Client: The target is a DUF5348 domain-containing protein from Paenibacillaceae, possibly just one domain of it: MTPEPTKEGMIEGYITLGHEGGGSLRHFVSGEKVHAGSYIEVKFGDGWIKGRYEWSFCQGDPIQIRSGRNESFYINEGSLVRIRN

The starting binder is a nanobody: EVQLVESGGGLVQPGGSLRLSCAASGFIFSSYMMSWVRQAPGKGLEWVAVISRDGSGQDYVDSVKGRFTISRDNAKKSLYLQMNSLRAEDTAVYYCARNKSFFSGYEEEDFDVRGQGTLVTVSS

Modelled complex:
Amino acid sequence: MTPEPTKEGMIEGYITLGHEGGGSLRHFVSGEKVHAGSYIEVKFGDGWIKGRYEWSFCQGDPIQIRSGRNESFYINEGSLVRIRN
Amino acid sequence: EVQLVESGGGLVQPGGSLRLSCAASGFIFSSYMMSWVRQAPGKGLEWVAVISRDGSGQDYVDSVKGRFTISRDNAKKSLYLQMNSLRAEDTAVYYCARNKSFFSGYEEEDFDVRGQGTLVTVSS
Repeated sequence: MTPEPTKEGMIEGYITLGHEGGGSLRHFVSGEKVHAGSYIEVKFGDGWIKGRYEWSFCQGDPIQIRSGRNESFYINEGSLVRIRN
Repeated sequence: EVQLVESGGGLVQPGGSLRLSCAASGFIFSSYMMSWVRQAPGKGLEWVAVISRDGSGQDYVDSVKGRFTISRDNAKKSLYLQMNSLRAEDTAVYYCARNKSFFSGYEEEDFDVRGQGTLVTVSS
């Protein structure tokens, strides 16, 4: 079943680790690839924290979410997020 | 001292290929993510590609996906950019850059060392 957008073309799901074609590591949200610098929202309490996705592309390293100028926090695989389709 | 030295630039026709090289010294190369960035005449720096510390993961700006390939050889302390299907808009000075943190980044402030650059001119 293809995930349905939840807000203006947003795809919501748990961020997971996988491999794209050619074997390179990459995160996915409901089957969609997450690219370095991609806009992302992370579920926090009753709301969503907006930011940009950054990663080391090394398994086991946390995911960095850049939420503002000099502001960031970390999440792990399994966090509830949403991305633009 | 930390040094990054680019080479391999030149004049090439549209549709052509070039391979850029970057020789690193003065730091533990395998401990850093590395990027290629470029600066077209009269423009700011644009991030092009990033590669993980061990070379197993990469990402690219949309305009070069499918045409450019970033790679590294940690034993040789070298970073590479294979550029295929070159276009006029790829004309720029290309810089080898060390990422400041262990995470990817797109902004000028995400890089703390870069080389002198190597000029790529794509013109018929």

How does it sit on the target?

Consultant: Every structure and binding effect here is predicted by computation, not measured. Numbering runs sequentially along each chain, without an antibody scheme.

In the binder's CDR2, R53 and D59 form salt bridges with target D61 and R26, respectively, S52 rests on target F57, and Q58 hydrogen-bonds to target S24. In CDR3, F103 lies against target E54, W55, P62, Q64 and Y74, S104 hydrogen-bonds nearby, Y106 meets target G37, and D110 pairs with target R66. M33 in CDR1 touches target S56, and framework K65 bonds to target H35.

Client: What does G105→Y do in the binder's CDR3? The glycine only brushes target E54 and R66.

Consultant: It is predicted to bind worse, so the starting design remains our template, the one each replacement builds on. No reliable pose emerges. The loop may need glycine's small size or flexibility here.

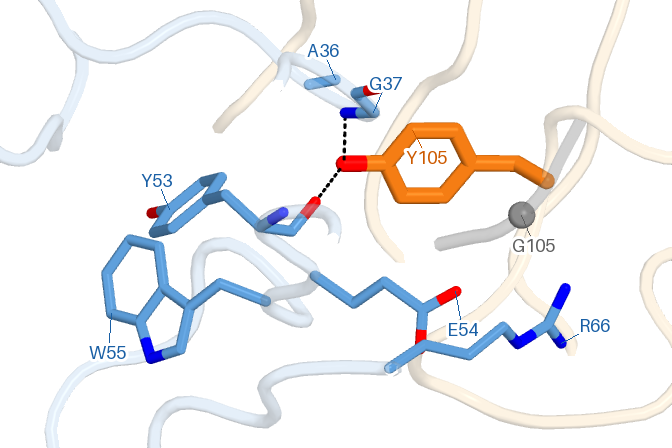
G105→Y near target E54, W55 and R66, with the old residue gray, the new one orange and target residues blue. The close-ups each come from a single predicted structure, whose polar contacts are dashed; only those that persist from model to model count as bonds in the text.

Client: And R53→L in CDR2, where the arginine pairs with target D61?

Consultant: That is a predicted loss, and the template stays. The design's placement is uncertain, but leucine cannot form a salt bridge, which is the likely cost.

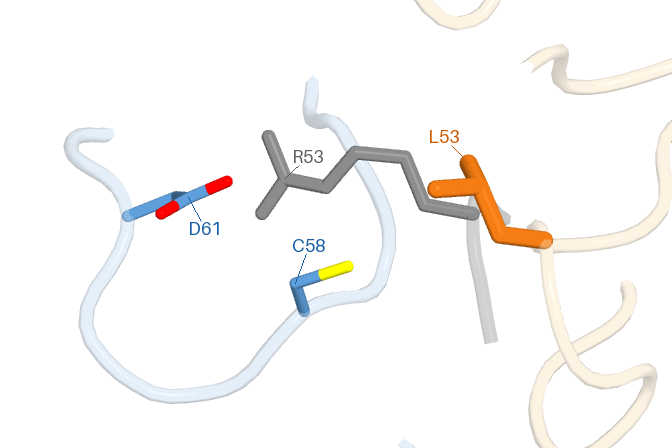
R53→L beside target C58 and D61.

Client: Binder S104 hydrogen-bonds to target E54 and the W55 backbone, while its own backbone bonds to target W55 and R66. What about S104→D?

Consultant: The replacement is computed to be unfavorable, so serine stays. Without a dependable pose I can only infer why: aspartate is larger, cannot donate the hydroxyl's hydrogen bond, and would bring negative charge toward target E54.

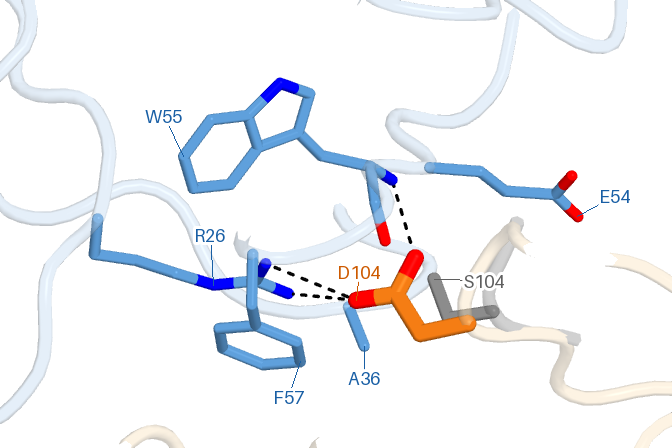
S104→D among target A36, E54, W55 and F57.

Client: Does S104→K, the opposite charge in that same network, behave differently?

Consultant: It too is expected to hurt and is set aside. Lysine could in principle pair with target E54, yet no convincing arrangement appears. With both charges disfavored, size and hydrogen-bond geometry probably matter more.

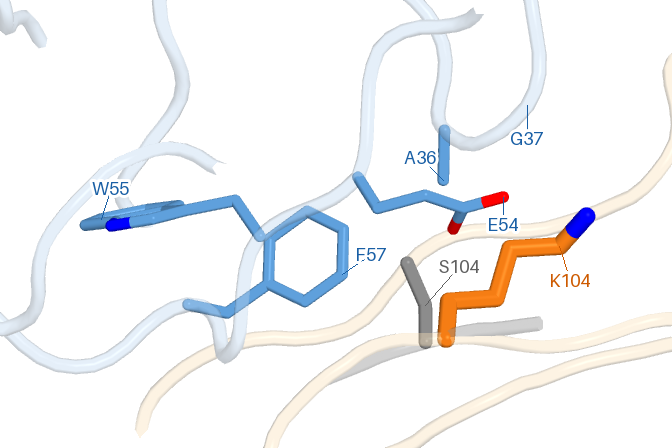
S104→K among target G37, E54, W55 and F57.

Client: In CDR2, Q58 hydrogen-bonds to target S24. How does Q58→S fare?

Consultant: Predicted binding is about the same, and the template keeps glutamine. The bond to target S24 goes, while the serine's backbone bonds to target R26. One may offset the other, or this side chain may contribute little.

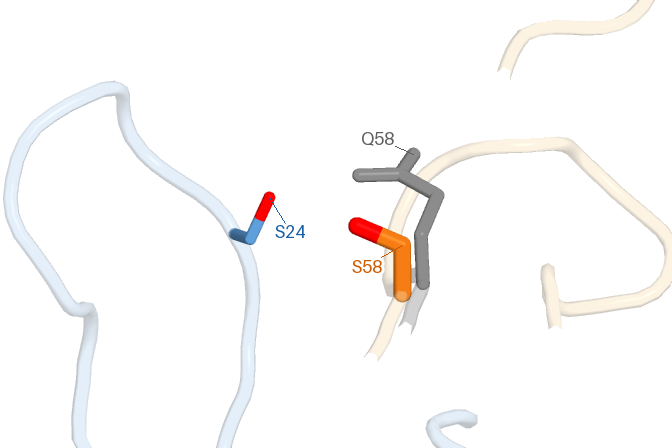
Q58→S next to target S24.

Client: What about F102→I in CDR3? The phenylalanine only grazes target S56.

Consultant: This is a predicted gain, and the design becomes the template. Isoleucine lightly touches target W55, S56 and D61, while binder S52 loses its packing against target F57. Those contacts do not explain the gain; perhaps a smaller, branched side chain suits the loop's shape.

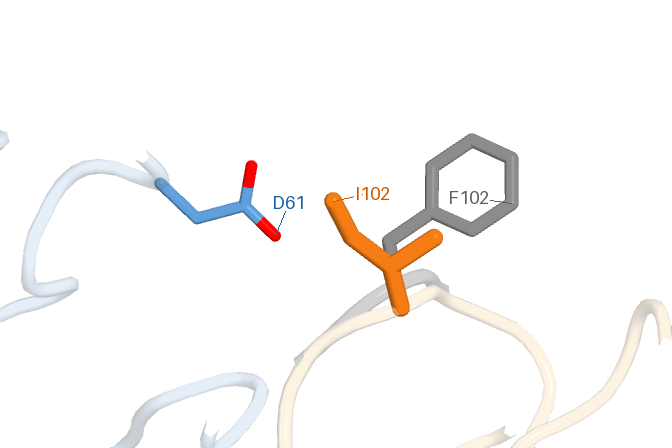
F102→I near target D61.

Client: On that template, what follows from R53→P, at the arginine bridging to target D61?

Consultant: It is predicted to bind far worse, so arginine stays. No trustworthy pose results. Like leucine, proline gives up the charge pair, and its ring may also distort CDR2 by restricting the backbone.

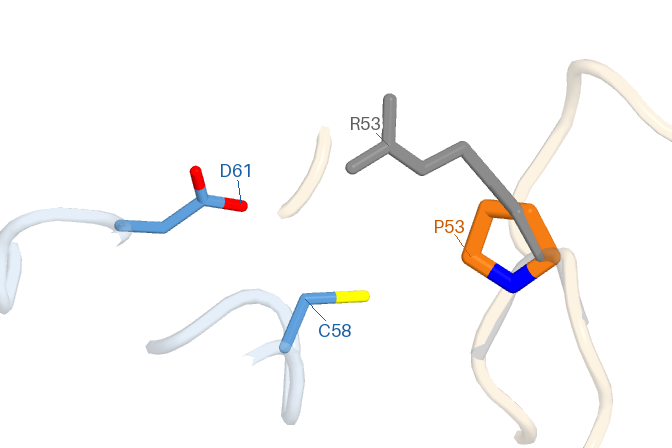
R53→P, laid onto the earlier design's pose, with target C58 and D61.

Client: The binder's own S56, in CDR2, makes glancing contact with target S24 and F57. What does S56→T do?

Consultant: It is computed to be roughly neutral and is not carried forward. Threonine's backbone hydrogen-bonds to target S24, apparently to little net effect. The added methyl group seems to be simply tolerated.

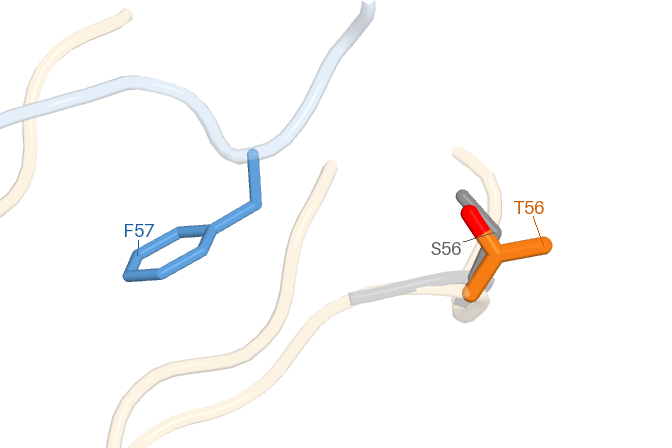
Binder S56→T beside target F57.

Client: Binder D59 pairs with target R26, hydrogen-bonds to target H35 and the A36 backbone, and lies against target H35, A36 and F57. What happens with D59→Y?

Consultant: A large predicted loss follows, leaving the template unchanged. The binder cannot be placed with confidence. A bulky neutral ring probably cannot reproduce the way a short carboxylate both pairs with arginine and accepts hydrogen bonds.

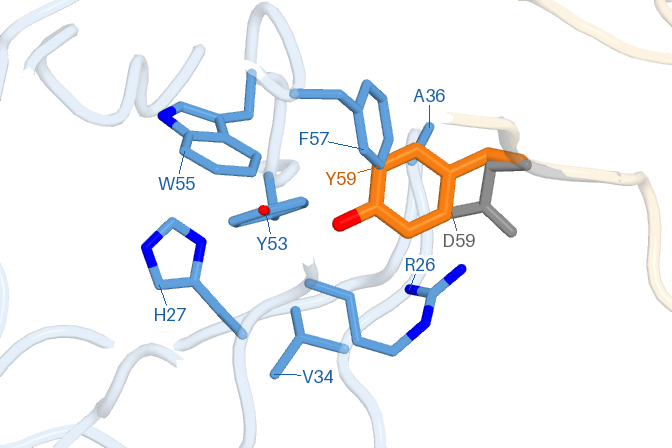
D59→Y, laid onto the earlier design's pose, among target R26, V34, A36 and F57.

Client: And D59→K, at the same aspartate between target R26 and H35?

Consultant: That is expected to hurt badly as well, so aspartate remains. The pose is again unresolved. Lysine would put a longer, positive side chain by target R26, plausibly turning attraction into repulsion.

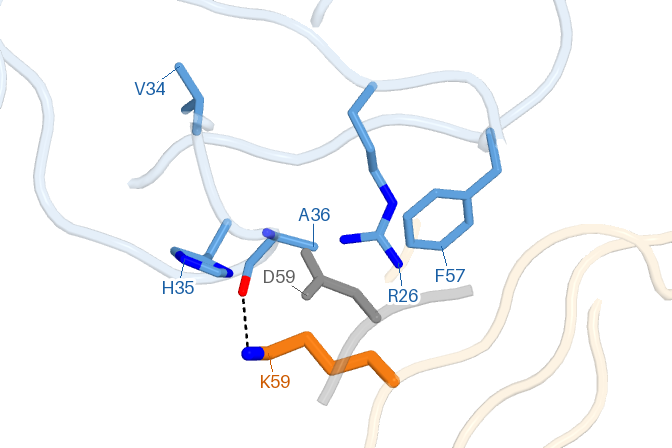
D59→K among target R26, H35, A36 and F57.

Client: What about binder S56→G, at the serine that skims target S24 and F57?

Consultant: This design is predicted to bind better and becomes the template, retaining I102. The glycine forms a backbone-to-backbone hydrogen bond with target L25. Binder S52 regains target F57 and binder R53 settles against target C58, though binder M33 loses its packing on target F57. Glycine probably lets CDR2 adopt a shape less accessible to serine or threonine.

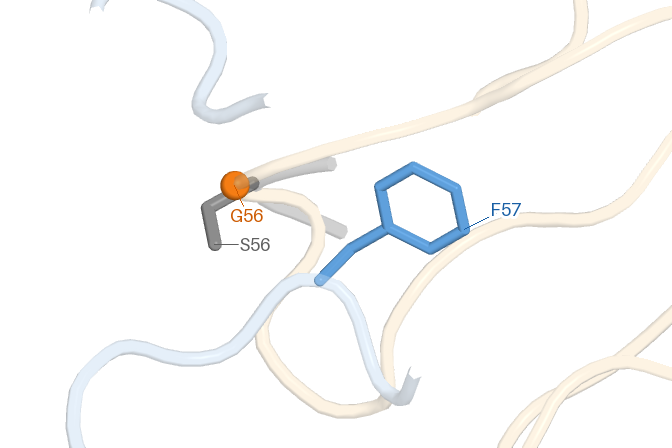
Binder S56→G beside target F57.

Client: In CDR3, D110 makes a salt bridge with target R66. How does D110→T compare?

Consultant: It is computed to be unfavorable and is dropped. Threonine hardly reaches target R66 and has no charge to offer it, so the missing salt bridge is the likely cause.

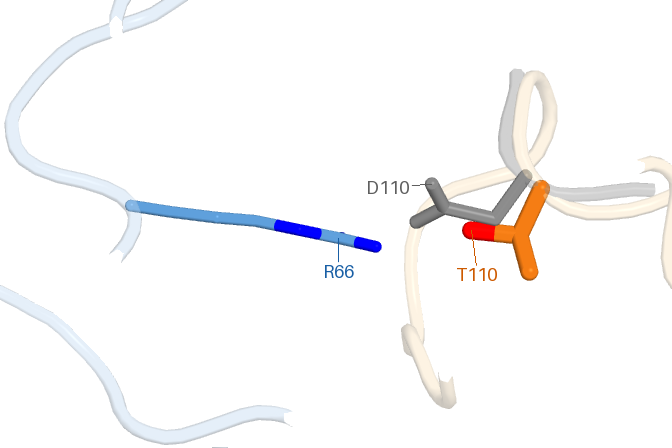
D110→T next to target R66.

Client: What does S104→V do, given that serine's hydrogen bonds to target E54, W55 and R66?

Consultant: The predicted loss is large, and the template keeps serine. There is no credible pose to inspect. Valine lacks the hydroxyl, and its branching may crowd the close approach to the target's W55 backbone. Together with aspartate and lysine, it points to a site that needs something small and polar.

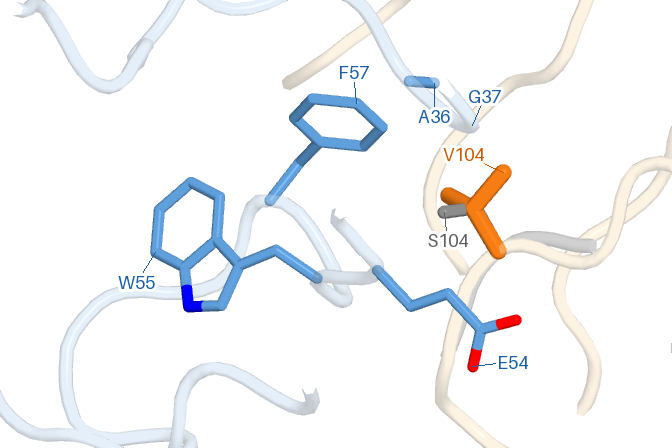
S104→V among target A36, E54, W55 and F57.

Client: And G105→R, at the glycine lightly touching target E54 and R66?

Consultant: It is expected to hurt, so glycine stays. Arginine lies against target E54 but brings its charge close to target R66. Binder M33 and F103 gain packing on target F57 and E54, respectively, while binder K65 nears the like-charged target K33. Binder G56 loses its bond to target L25, and binder D59 loses its hold on target H35. Since tyrosine is also disfavored, bulk here may disturb the wider fit, with repulsion an added cost for arginine.

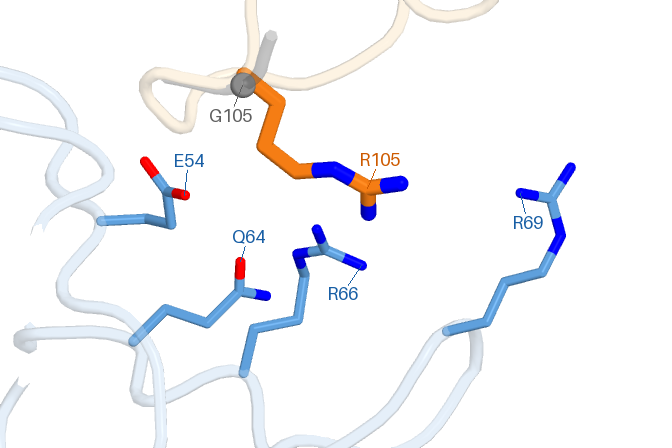
G105→R among target E54, Q64, R66 and R69.

Client: In the template, CDR3's Y106 rests against target G37 and R52 and hydrogen-bonds to that arginine. What about Y106→R?

Consultant: The replacement is computed to be favorable, and it joins I102 and G56 in the template. Arginine keeps only the contact with target G37, so the contacts offer no clear explanation. Longer-range attraction to target E54 is possible, but that is conjecture.

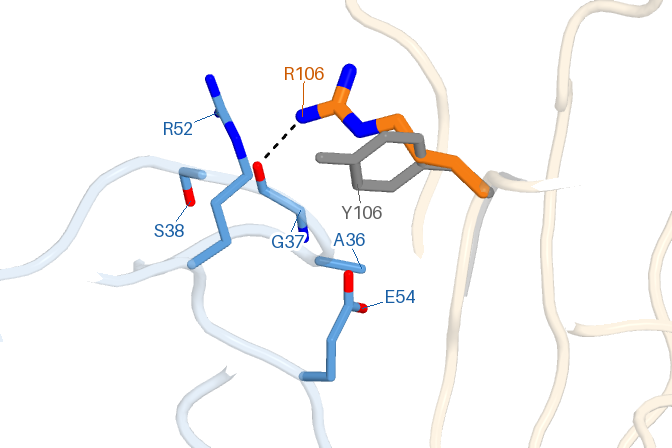
Y106→R near target G37, S38, R52 and E54.

Client: How does D110→I fare, at the aspartate paired with target R66?

Consultant: It is predicted to bind far worse and is not kept. No pose is reliable. As with threonine, the salt bridge becomes impossible, and a wholly nonpolar side chain may be a still poorer neighbor for target R66.

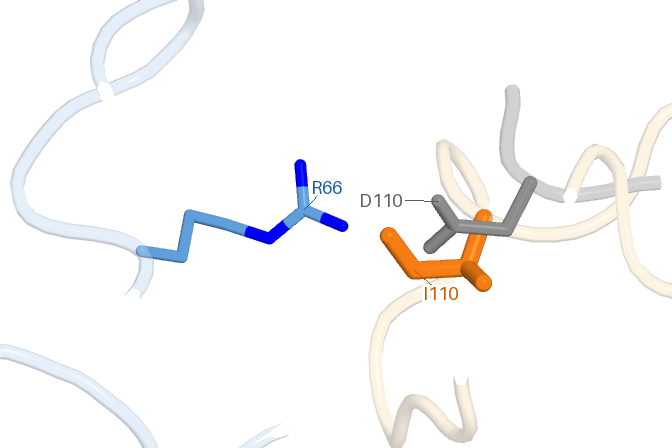
D110→I next to target R66.

Client: Which design comes out best overall?

Consultant: The one carrying S56→G/F102→I/Y106→R. It is predicted to bind far better than the start, with a confidently modelled interface in which binder I102 now rests against target S56 and D61.

Its sequence is: EVQLVESGGGLVQPGGSLRLSCAASGFIFSSYMMSWVRQAPGKGLEWVAVISRDGGGQDYVDSVKGRFTISRDNAKKSLYLQMNSLRAEDTAVYYCARNKSIFSGREEEDFDVRGQGTLVTVSS

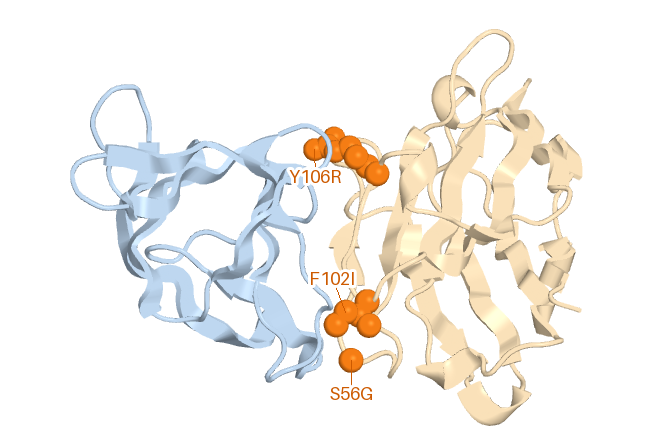
The whole final complex, with the target pale blue, the binder pale orange and side chains that differ from the start as orange spheres.

Client: So what does this target want from a binder?

Consultant: The predictions favor matched charges: arginine at binder position 53 for target D61, and aspartates at 59 and 110 for target R26 and R66. They also favor serine at 104, bonding to target E54 and the W55 backbone, followed by glycine at 105. Binder F103 supplies aromatic packing around target W55, P62 and Y74, although no replacement tests it.

Around that core, the predictions prefer glycine at binder position 56, where the backbone meets target L25, isoleucine over phenylalanine at 102, and arginine over tyrosine at 106. Position 58 accepts glutamine or serine about equally. They argue against removing or reversing the salt-bridge charges, putting proline at 53, and adding bulk at 104 or 105, even when the new side chain's charge seems to complement target E54.